# Designing a minibinder for a Nocardia DUF397 protein

The target is a DUF397 domain-containing protein from Nocardia.

Target sequence: MATTAGARSGDTGWFTSSRSNNGNQCVEVRFDGEAVLIRDSKYRRDPAADPAAEPVITVPAALWSDFLGALRAGRPHPGLGTEPTADGGMLLRHGTITLRYTAAEWQAFLAGVHDREFDRALAAPGR

Starting binder sequence: ESLREKYERYLAEFERLAAEGKREEIAKLFEKTLEDFIKDLSPEQQEKVRRFFKLFYEQFKKQKDEAAAGDNFLESLLYYVKLLRQ

Predicted structure:
């Protein structure tokens, strides 16, 4: 039962798809109440990157739920943009924030989406 | 005034304040904008949006480009309000 969630990325509350190769090259997701945060693990490995400027997409949990449904249907979502790259990867956009994923990273993420590993973000309506 | 018109108006103000380096006024604008966008939602929906944007503000403080942060905030806010109204 505890094995159905995605893999944790360290002790920070971030996790990835269980289909990731368990390297540090993955779509990282964190659930935080009404929000879902998304980042790129590769950013932290870039020695030129400014830690204070790390791009993090933050979206409502309801938006995330709709996005997961759109991904399973193979459809774009107006609140979280996707754009394939020439090498088979994916750009993920919200506002002016863009995260770039390799083909392997995105395919592992999609596998987790199809396996319902990210549906936990569907918080119950408030009473 | 439509939600799109509010978006455009507030975006221009965020961009202006960012260009002028008025960090305290930008912080006040986040709160003003949030309240203006959610005022017609139910109290329960307003609370959900406020809880979300508390976390968003923590992410905003990490960004160097205050105009881009304002745009990201407004796009998320517009989308969230539209989602709740459907």
């Amino acid at each position: 039962m505890a094995t159905t969630a995605g893999a944790r990325s360290g002790d920070t509350g971030w996790f990835t798809s269980s289909r990731s190769n368990n390297g540090n090259q993955c779509v990282e997701v964190r659930f935080d109440g009404e929000a879902v945060l998304i980042r790129d693990s590769k950013y932290r490995r870039d020695p030129a990157a400014d830690p204070a400027a790390e791009p993090v997409i933050t979206v409502p949990a309801a938006l995330w739920s709709d996005f997961l449904g759109a991904l399973r249907a193979g459809r774009p979502h107006p609140g979280l943009g996707t754009e394939p790259t020439a090498d088979g990867g994916m750009l993920l956009r919200h506002g002016t924030i863009t995260l770039r994923y390799t083909a392997a990273e995105w395919q592992a993420f999609l596998a987790g989406v199809h396996d319902r590993e990210f549906d936990r973000a569907l918080a119950a309506p408030g009473r | 005034e439509s939600l799109r018109e509010k978006y455009e108006r507030y975006l221009a103000e965020f961009e202006r304040l960012a260009a002028e380096g008025k960090r305290e006024e930008i912080a006040k604008l986040f709160e003003k904008t949030l309240e203006d966008f959610i005022k017609d939602l139910s109290p329960e929906q307003q609370e959900k949006v406020r809880r979300f944007f508390k976390l968003f503000y923590e992410q905003f403080k990490k960004q160097k480009d205050e105009a881009a942060a304002g745009d990201n905030f407004l796009e998320s806010l517009l989308y969230y309000v539209k989602l709740l109204r459907q």

All structures and binding outcomes described here are computed, not measured.

Candidate 1. In the binder, Glu75Asn + Leu83Lys appears inconsequential for predicted binding. Both replacements sit in helix 4, where one removes a negative charge and the other trades a hydrophobic side chain for a positive one. Neither version docks convincingly, so the starting sequence remains the working design.

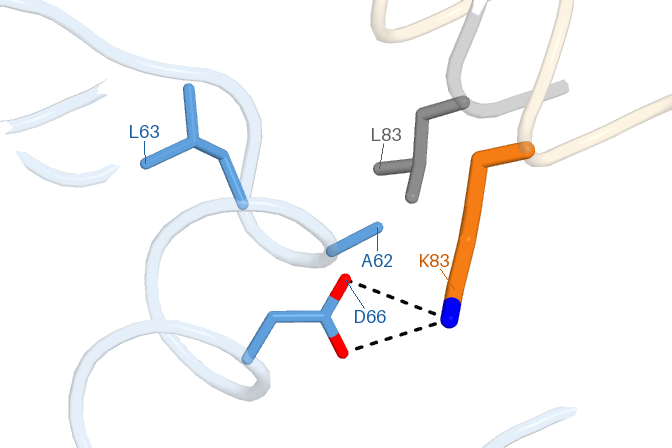
Binder replacement Leu83Lys, with the old side chain in gray, the new one in orange, and target residues Ala62, Leu63 and Asp66 in blue. Only one of the repeated predictions is pictured each time, with dashes for its possible hydrogen bonds; only those that persist from model to model count as bonds in the text.

Candidate 2. With Lys48Ile + Gln63Arg, the modelled association with the target seems to hold. Helix 3 loses a positive charge and the loop after it gains one. The binder's placement is still uncertain, and neither replacement is kept.

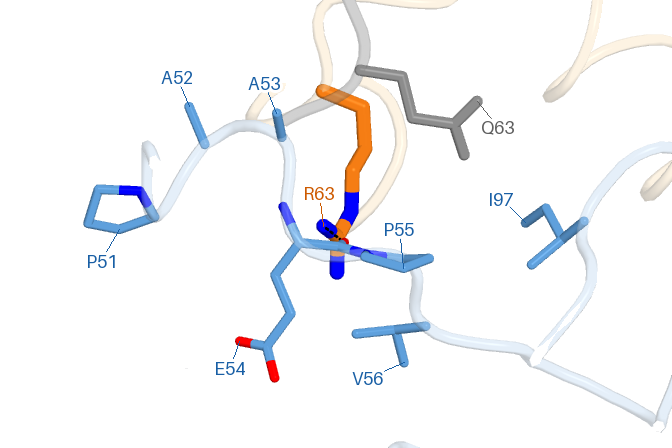
Gln63Arg beside the target stretch from Pro51 to Val56.

Candidate 3. Against the working design, Phe52Glu likely loses on predicted binding. An aromatic ring in helix 3 becomes a carboxylate, which is costly to bury. The position may prefer a hydrophobic side chain, though there are no reliable contacts to check. The binder keeps Phe52.

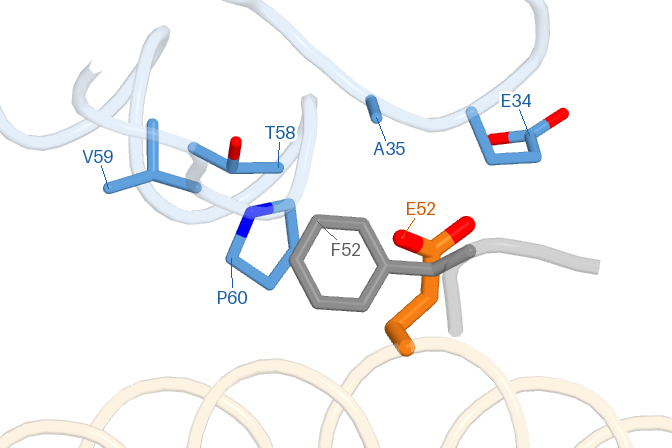
Phe52Glu with target residues Glu34, Ala35, Thr58, Val59 and Pro60.

Candidate 4. Gln59Glu appears to make no real difference to predicted binding. It adds a negative charge to helix 3 while preserving the side chain's shape. No clear binding arrangement emerges, and the working design stays as it is.

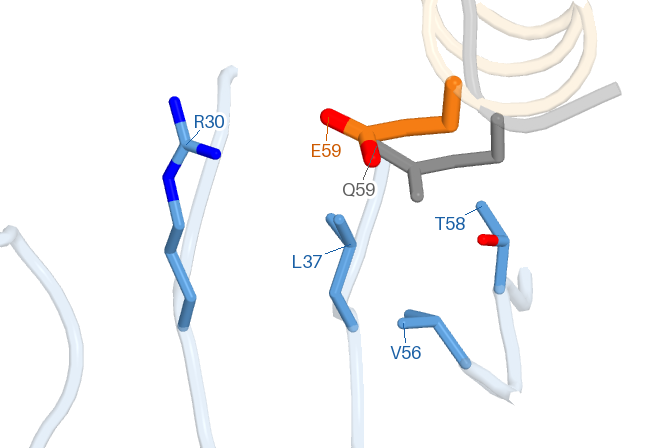
Gln59Glu with target residues Arg30, Leu37, Val56 and Thr58.

Candidate 5. With Phe56His + Asp71Glu, the computed association seems to deteriorate. Helix 3 gets a smaller, more polar ring and helix 4 a longer acidic side chain. Either could be responsible, and the uncertain docking offers no explanation. Both are dropped.

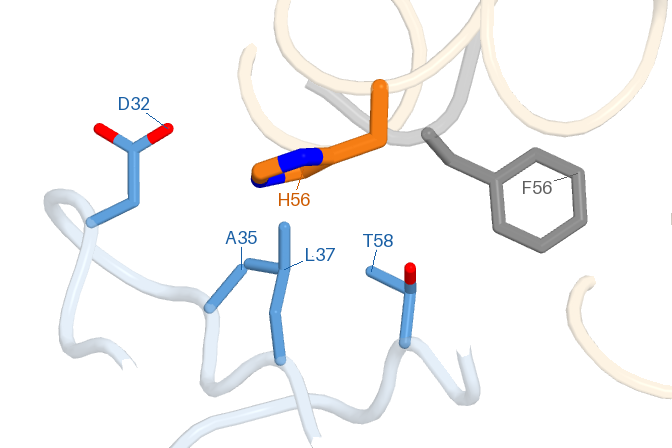
Phe56His with target residues Asp32, Ala35, Leu37 and Thr58.

Candidate 6. Against the working design, Phe52Leu + Tyr79Glu likely ties on predicted binding. Helices 3 and 4 each lose an aromatic ring. Since neither design has a settled place on the target, the tie says little about what those rings could do in a formed interface. The pair is not kept.

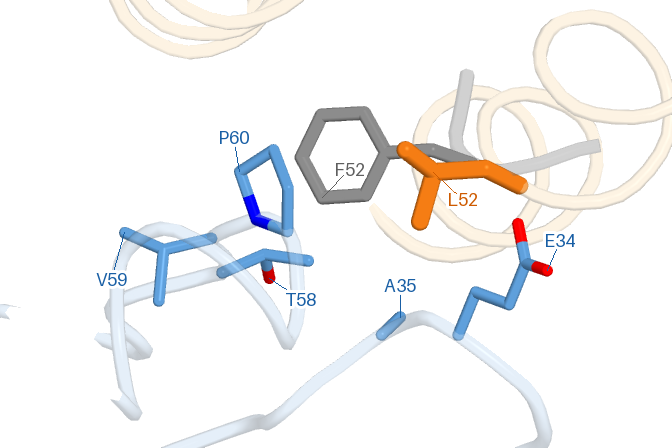
Phe52Leu with target residues Glu34, Ala35, Thr58, Val59 and Pro60.

Candidate 7. Gln63Asn + Asn72Gln appears beneficial to predicted binding, and a well-defined interface emerges. In the binder's loop, the shorter Asn63 hydrogen-bonds to the backbone of target Ala52 and Glu54. In helix 4, the longer Gln72 bonds to the backbone of target Val56 and Thr58 and rests against target Ile57, Thr58, His94 and Ile97, while its own backbone bonds to that histidine. Both side chains remain amides, so reach may be what matters, though neither can take the credit alone. This becomes the working design.

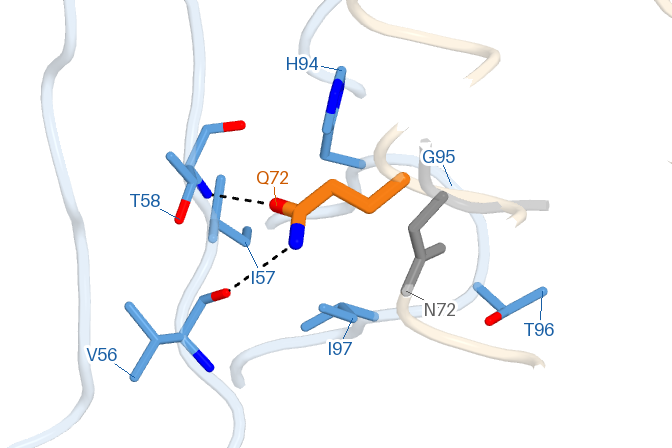
Asn72Gln among target residues Val56 to Thr58 and His94 to Ile97.

Candidate 8. With Lys64Arg, the modelled association seems to improve. This loop position keeps its salt bridge to target Asp50 and its backbone-to-backbone hydrogen bond with target Ala52, though it stops packing against that alanine. Elsewhere, binder Arg51 gains contact with target Glu34. Arginine's broad, flat charged group may pair better with the aspartate, and the replacement is carried forward.

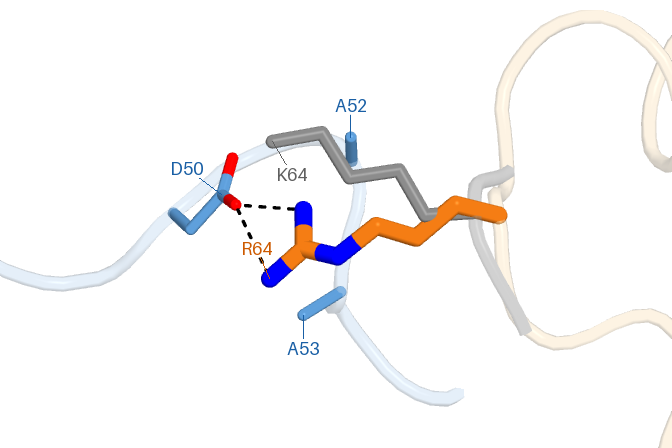
Lys64Arg with target residues Asp50, Ala52 and Ala53.

Candidate 9. Against the working design, Leu55Ile likely wins on predicted binding, and by a wide margin. The leucine in helix 3 lies against target Asp32, Gly33 and Ala35, and isoleucine adds target Glu34 to these. Branching closer to the backbone may fit this turn of the target more snugly, although so modest a contact change hardly explains the size of the gain. Ile55 joins the working design.

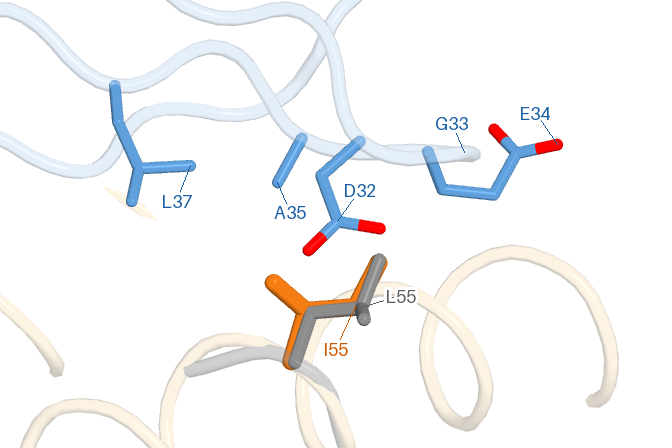
Leu55Ile with target residues Asp32 to Ala35 and Leu37.

Candidate 10. Arg51Ala + Gln59Ser appears strongly detrimental to predicted binding. Both shorten side chains in helix 3. Binder Ala51 still touches target Glu34 but cannot form arginine's salt bridge with it. Binder Ser59 gives up glutamine's packing on target Leu37 and only grazes target Thr58. Binder Asn63 also loses its bond to target Ala52. Lost charge pairing and lost packing may both contribute, and the pair is rejected.

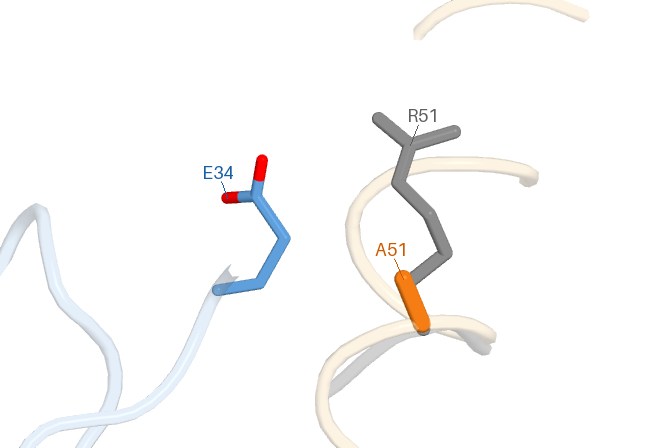
Arg51Ala beside target Glu34.

Candidate 11. With Ala67Leu + Glu75Asp, both in helix 4, the computed association seems to improve. Where the glutamate leans on target His94, the shorter aspartate hydrogen-bonds to the backbone of target Gly95. Binder Ser76 gains a bond to the backbone of target Thr58, and binder Gln72 now bonds to target His94 through its backbone in place of its side chain. Binder position 67 has no lasting target contact before or after. The new backbone bonds are a plausible cause, but an indirect effect of the leucine cannot be excluded. Both replacements are kept.

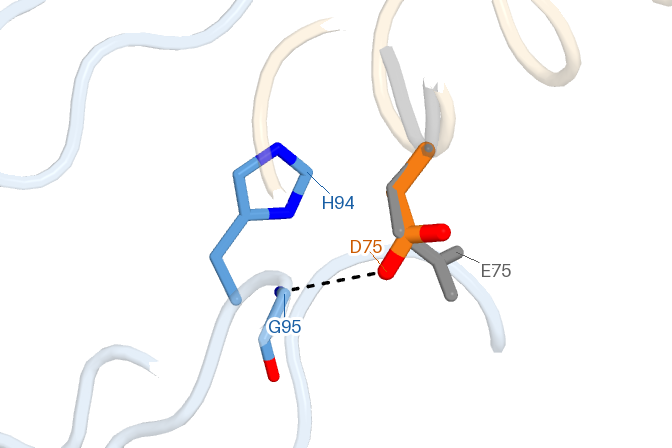
Glu75Asp with target residues His94 and Gly95.

Candidate 12. Against the working design, Ala27Ile likely loses on predicted binding. Neither side chain at this helix 2 position makes steady contact with the target. Even so, binder Gln72 switches back to a side-chain bond with target His94, and binder Asp75 now packs against that histidine. The added bulk may nudge the binder's helices, but the contacts give no clear cause. The alanine stays.

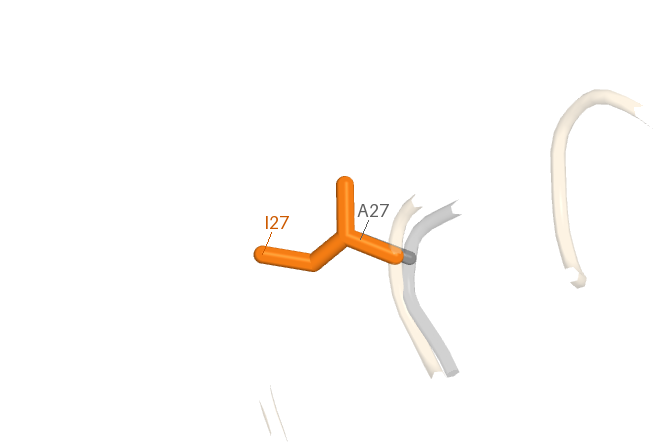
Ala27Ile, with no target residue close enough to be drawn.

Candidate 13. Phe56Leu + Asp71Glu appears highly detrimental to predicted binding. Binder Leu56 still meets target Thr58, while binder Glu71 keeps aspartate's contact with target Thr96 but loses target Gly95. The effects spread: binder Asn63 and Gln72 lose their bonds to target Ala52 and Val56, respectively, and binder Arg51 stops packing on target Glu34. This suggests a shift in how the binder sits. Asp71Glu also features in candidate 5, but both times position 56 changes too, so the blame cannot be assigned. Neither is kept.

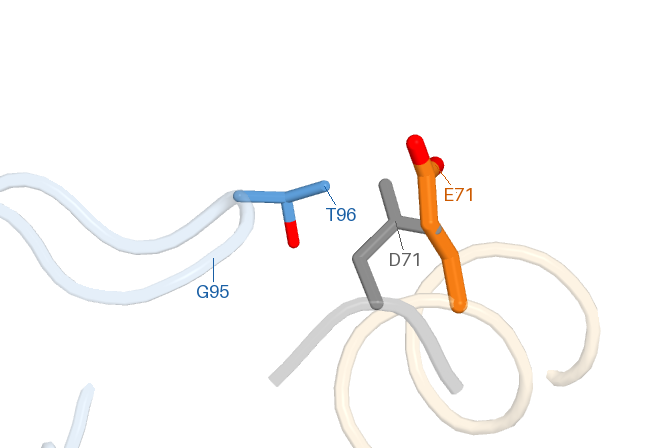
Asp71Glu with target residues Gly95 and Thr96.

Candidate 14. With Asn63Trp + Ser76Ile, the modelled association seems to deteriorate sharply. The tryptophan merely brushes target Glu54 and Val56, giving up asparagine's bonds to the target backbone. The isoleucine touches target Pro60 and His94 but lacks the serine hydroxyl that bonds to target Thr58 and His94. Binder Arg64 also loses its backbone bond with target Ala52. Hydrophobic bulk seems a poor substitute for these small polar groups, and the pair is discarded.

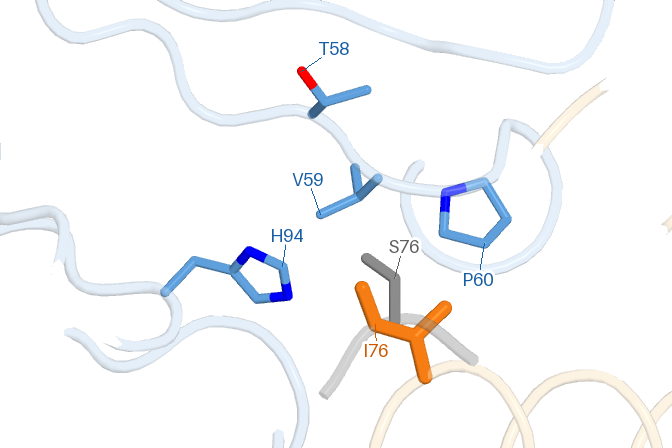
Ser76Ile with target residues Thr58, Val59, Pro60 and His94.

Candidate 15. Against the working design, Phe52Leu + Tyr80His likely loses heavily on predicted binding. Binder Leu52 still reaches target Glu34, Ala35 and Pro60, but not Thr58 and Val59, which the phenylalanine also covers. In helix 4, His80 stays against target Pro60 without tyrosine's hydrogen bond to target Glu34, and binder Arg51 loses its salt bridge to the same glutamate. Phe52Leu is part of a tie in candidate 6, but that design has no defined interface to lose, so either replacement could matter here. Both are dropped.

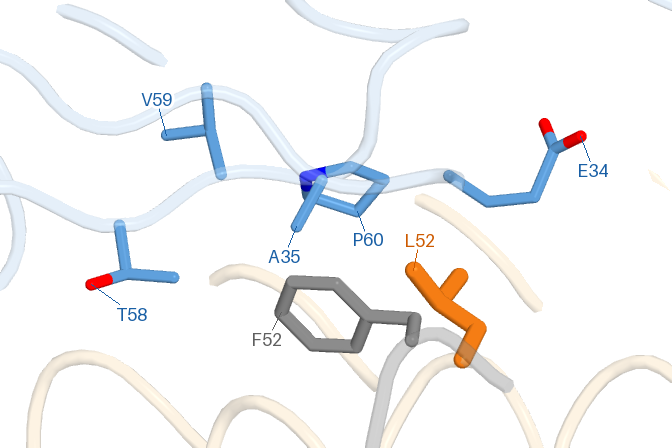
Phe52Leu beside target Glu34, Ala35 and the stretch from Thr58 to Pro60.

Candidate 16. Lys48Asn + Ser76Phe appears severely detrimental to predicted binding, and the binder no longer docks reliably. Binder Lys48 only skims target Glu34, whereas binder Ser76 sits closely among target Thr58, Pro60 and His94. Crowding by the large ring and the loss of serine's hydrogen bonds seem the likelier explanation, though neither replacement is tested alone. The working design is unchanged.

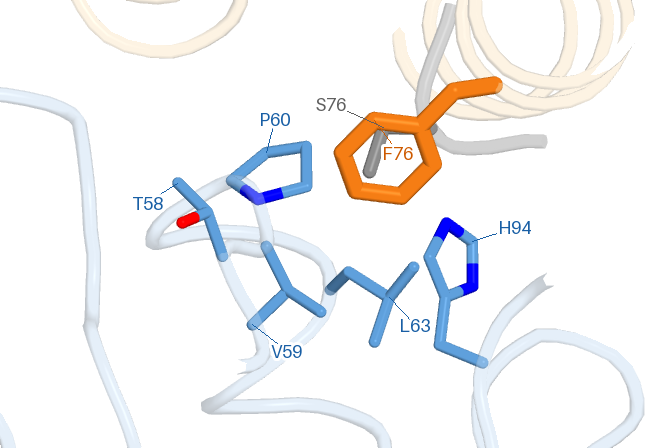
Ser76Phe with target residues Thr58 to Pro60, Leu63 and His94.

Candidate 17. With Ile55Trp, the computed association seems to deteriorate greatly. Isoleucine fits against target Asp32, Gly33 and Ala35, while the tryptophan version has no dependable placement at all. Since leucine also fares much worse than isoleucine, this site probably selects for size and shape as well as hydrophobicity. The binder keeps Ile55.

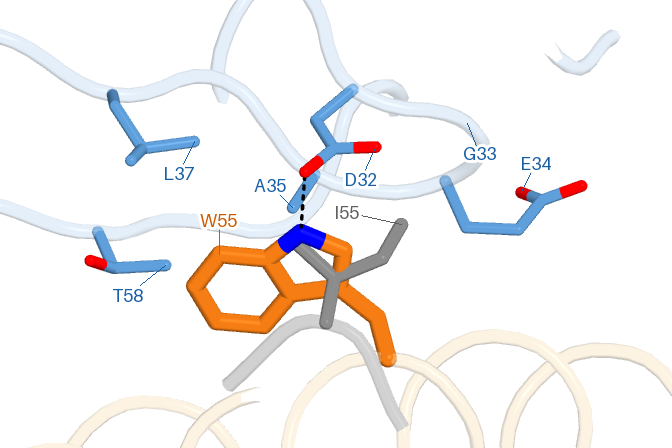
Ile55Trp with target residues Asp32 to Ala35, Leu37 and Thr58.

The best design overall is candidate 11, which carries Leu55Ile + Gln63Asn + Lys64Arg + Ala67Leu + Asn72Gln + Glu75Asp. It is predicted to bind far better than the starting design, with a confidently modelled interface.

Final binder sequence: ESLREKYERYLAEFERLAAEGKREEIAKLFEKTLEDFIKDLSPEQQEKVRRFFKIFYEQFKKNRDELAAGDQFLDSLLYYVKLLRQ

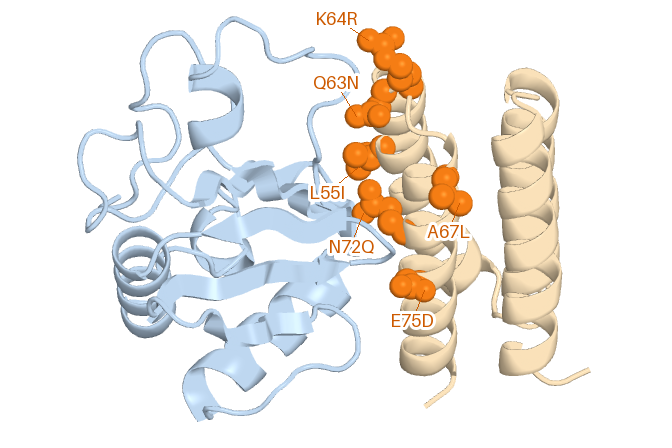
The final complex, with the target in pale blue, the binder in pale orange and the side chains that differ from the start as orange spheres.

The predictions favor a binder that combines close packing with hydrogen bonds to this target's backbone. On binder helix 3, that means compact, branched Ile55 against the target turn from Asp32 to Ala35, the clearest gain from a single replacement. Beside it, aromatic Phe52 and Phe56 cover the target strand around Thr58, and binder Gln59 reaches target Leu37. Positive side chains at binder positions 51 and 64 pair with target Glu34 and Asp50, with arginine preferred to lysine at 64.

In the binder's loop and helix 4, the predictions favor polar side chains of suitable length: Asn63, Gln72, Asp75 and Ser76 all bond to the target backbone. Binder Asp71 rests on target Gly95 and Thr96. The binder's tyrosines both pack and hydrogen-bond, with Tyr79 bonding to target Asp66 and His77, and Tyr80 to target Glu34.

Single replacements in the binder argue against tryptophan at 55, glutamate at 52 and isoleucine at 27, even though that position lies outside the interface. Paired replacements, where the cause is less certain, argue against bulky hydrophobic groups at 63 and 76, shortened side chains at 51 and 59, smaller substitutes for the rings at 52, 56 and 80, and a longer acid at 71.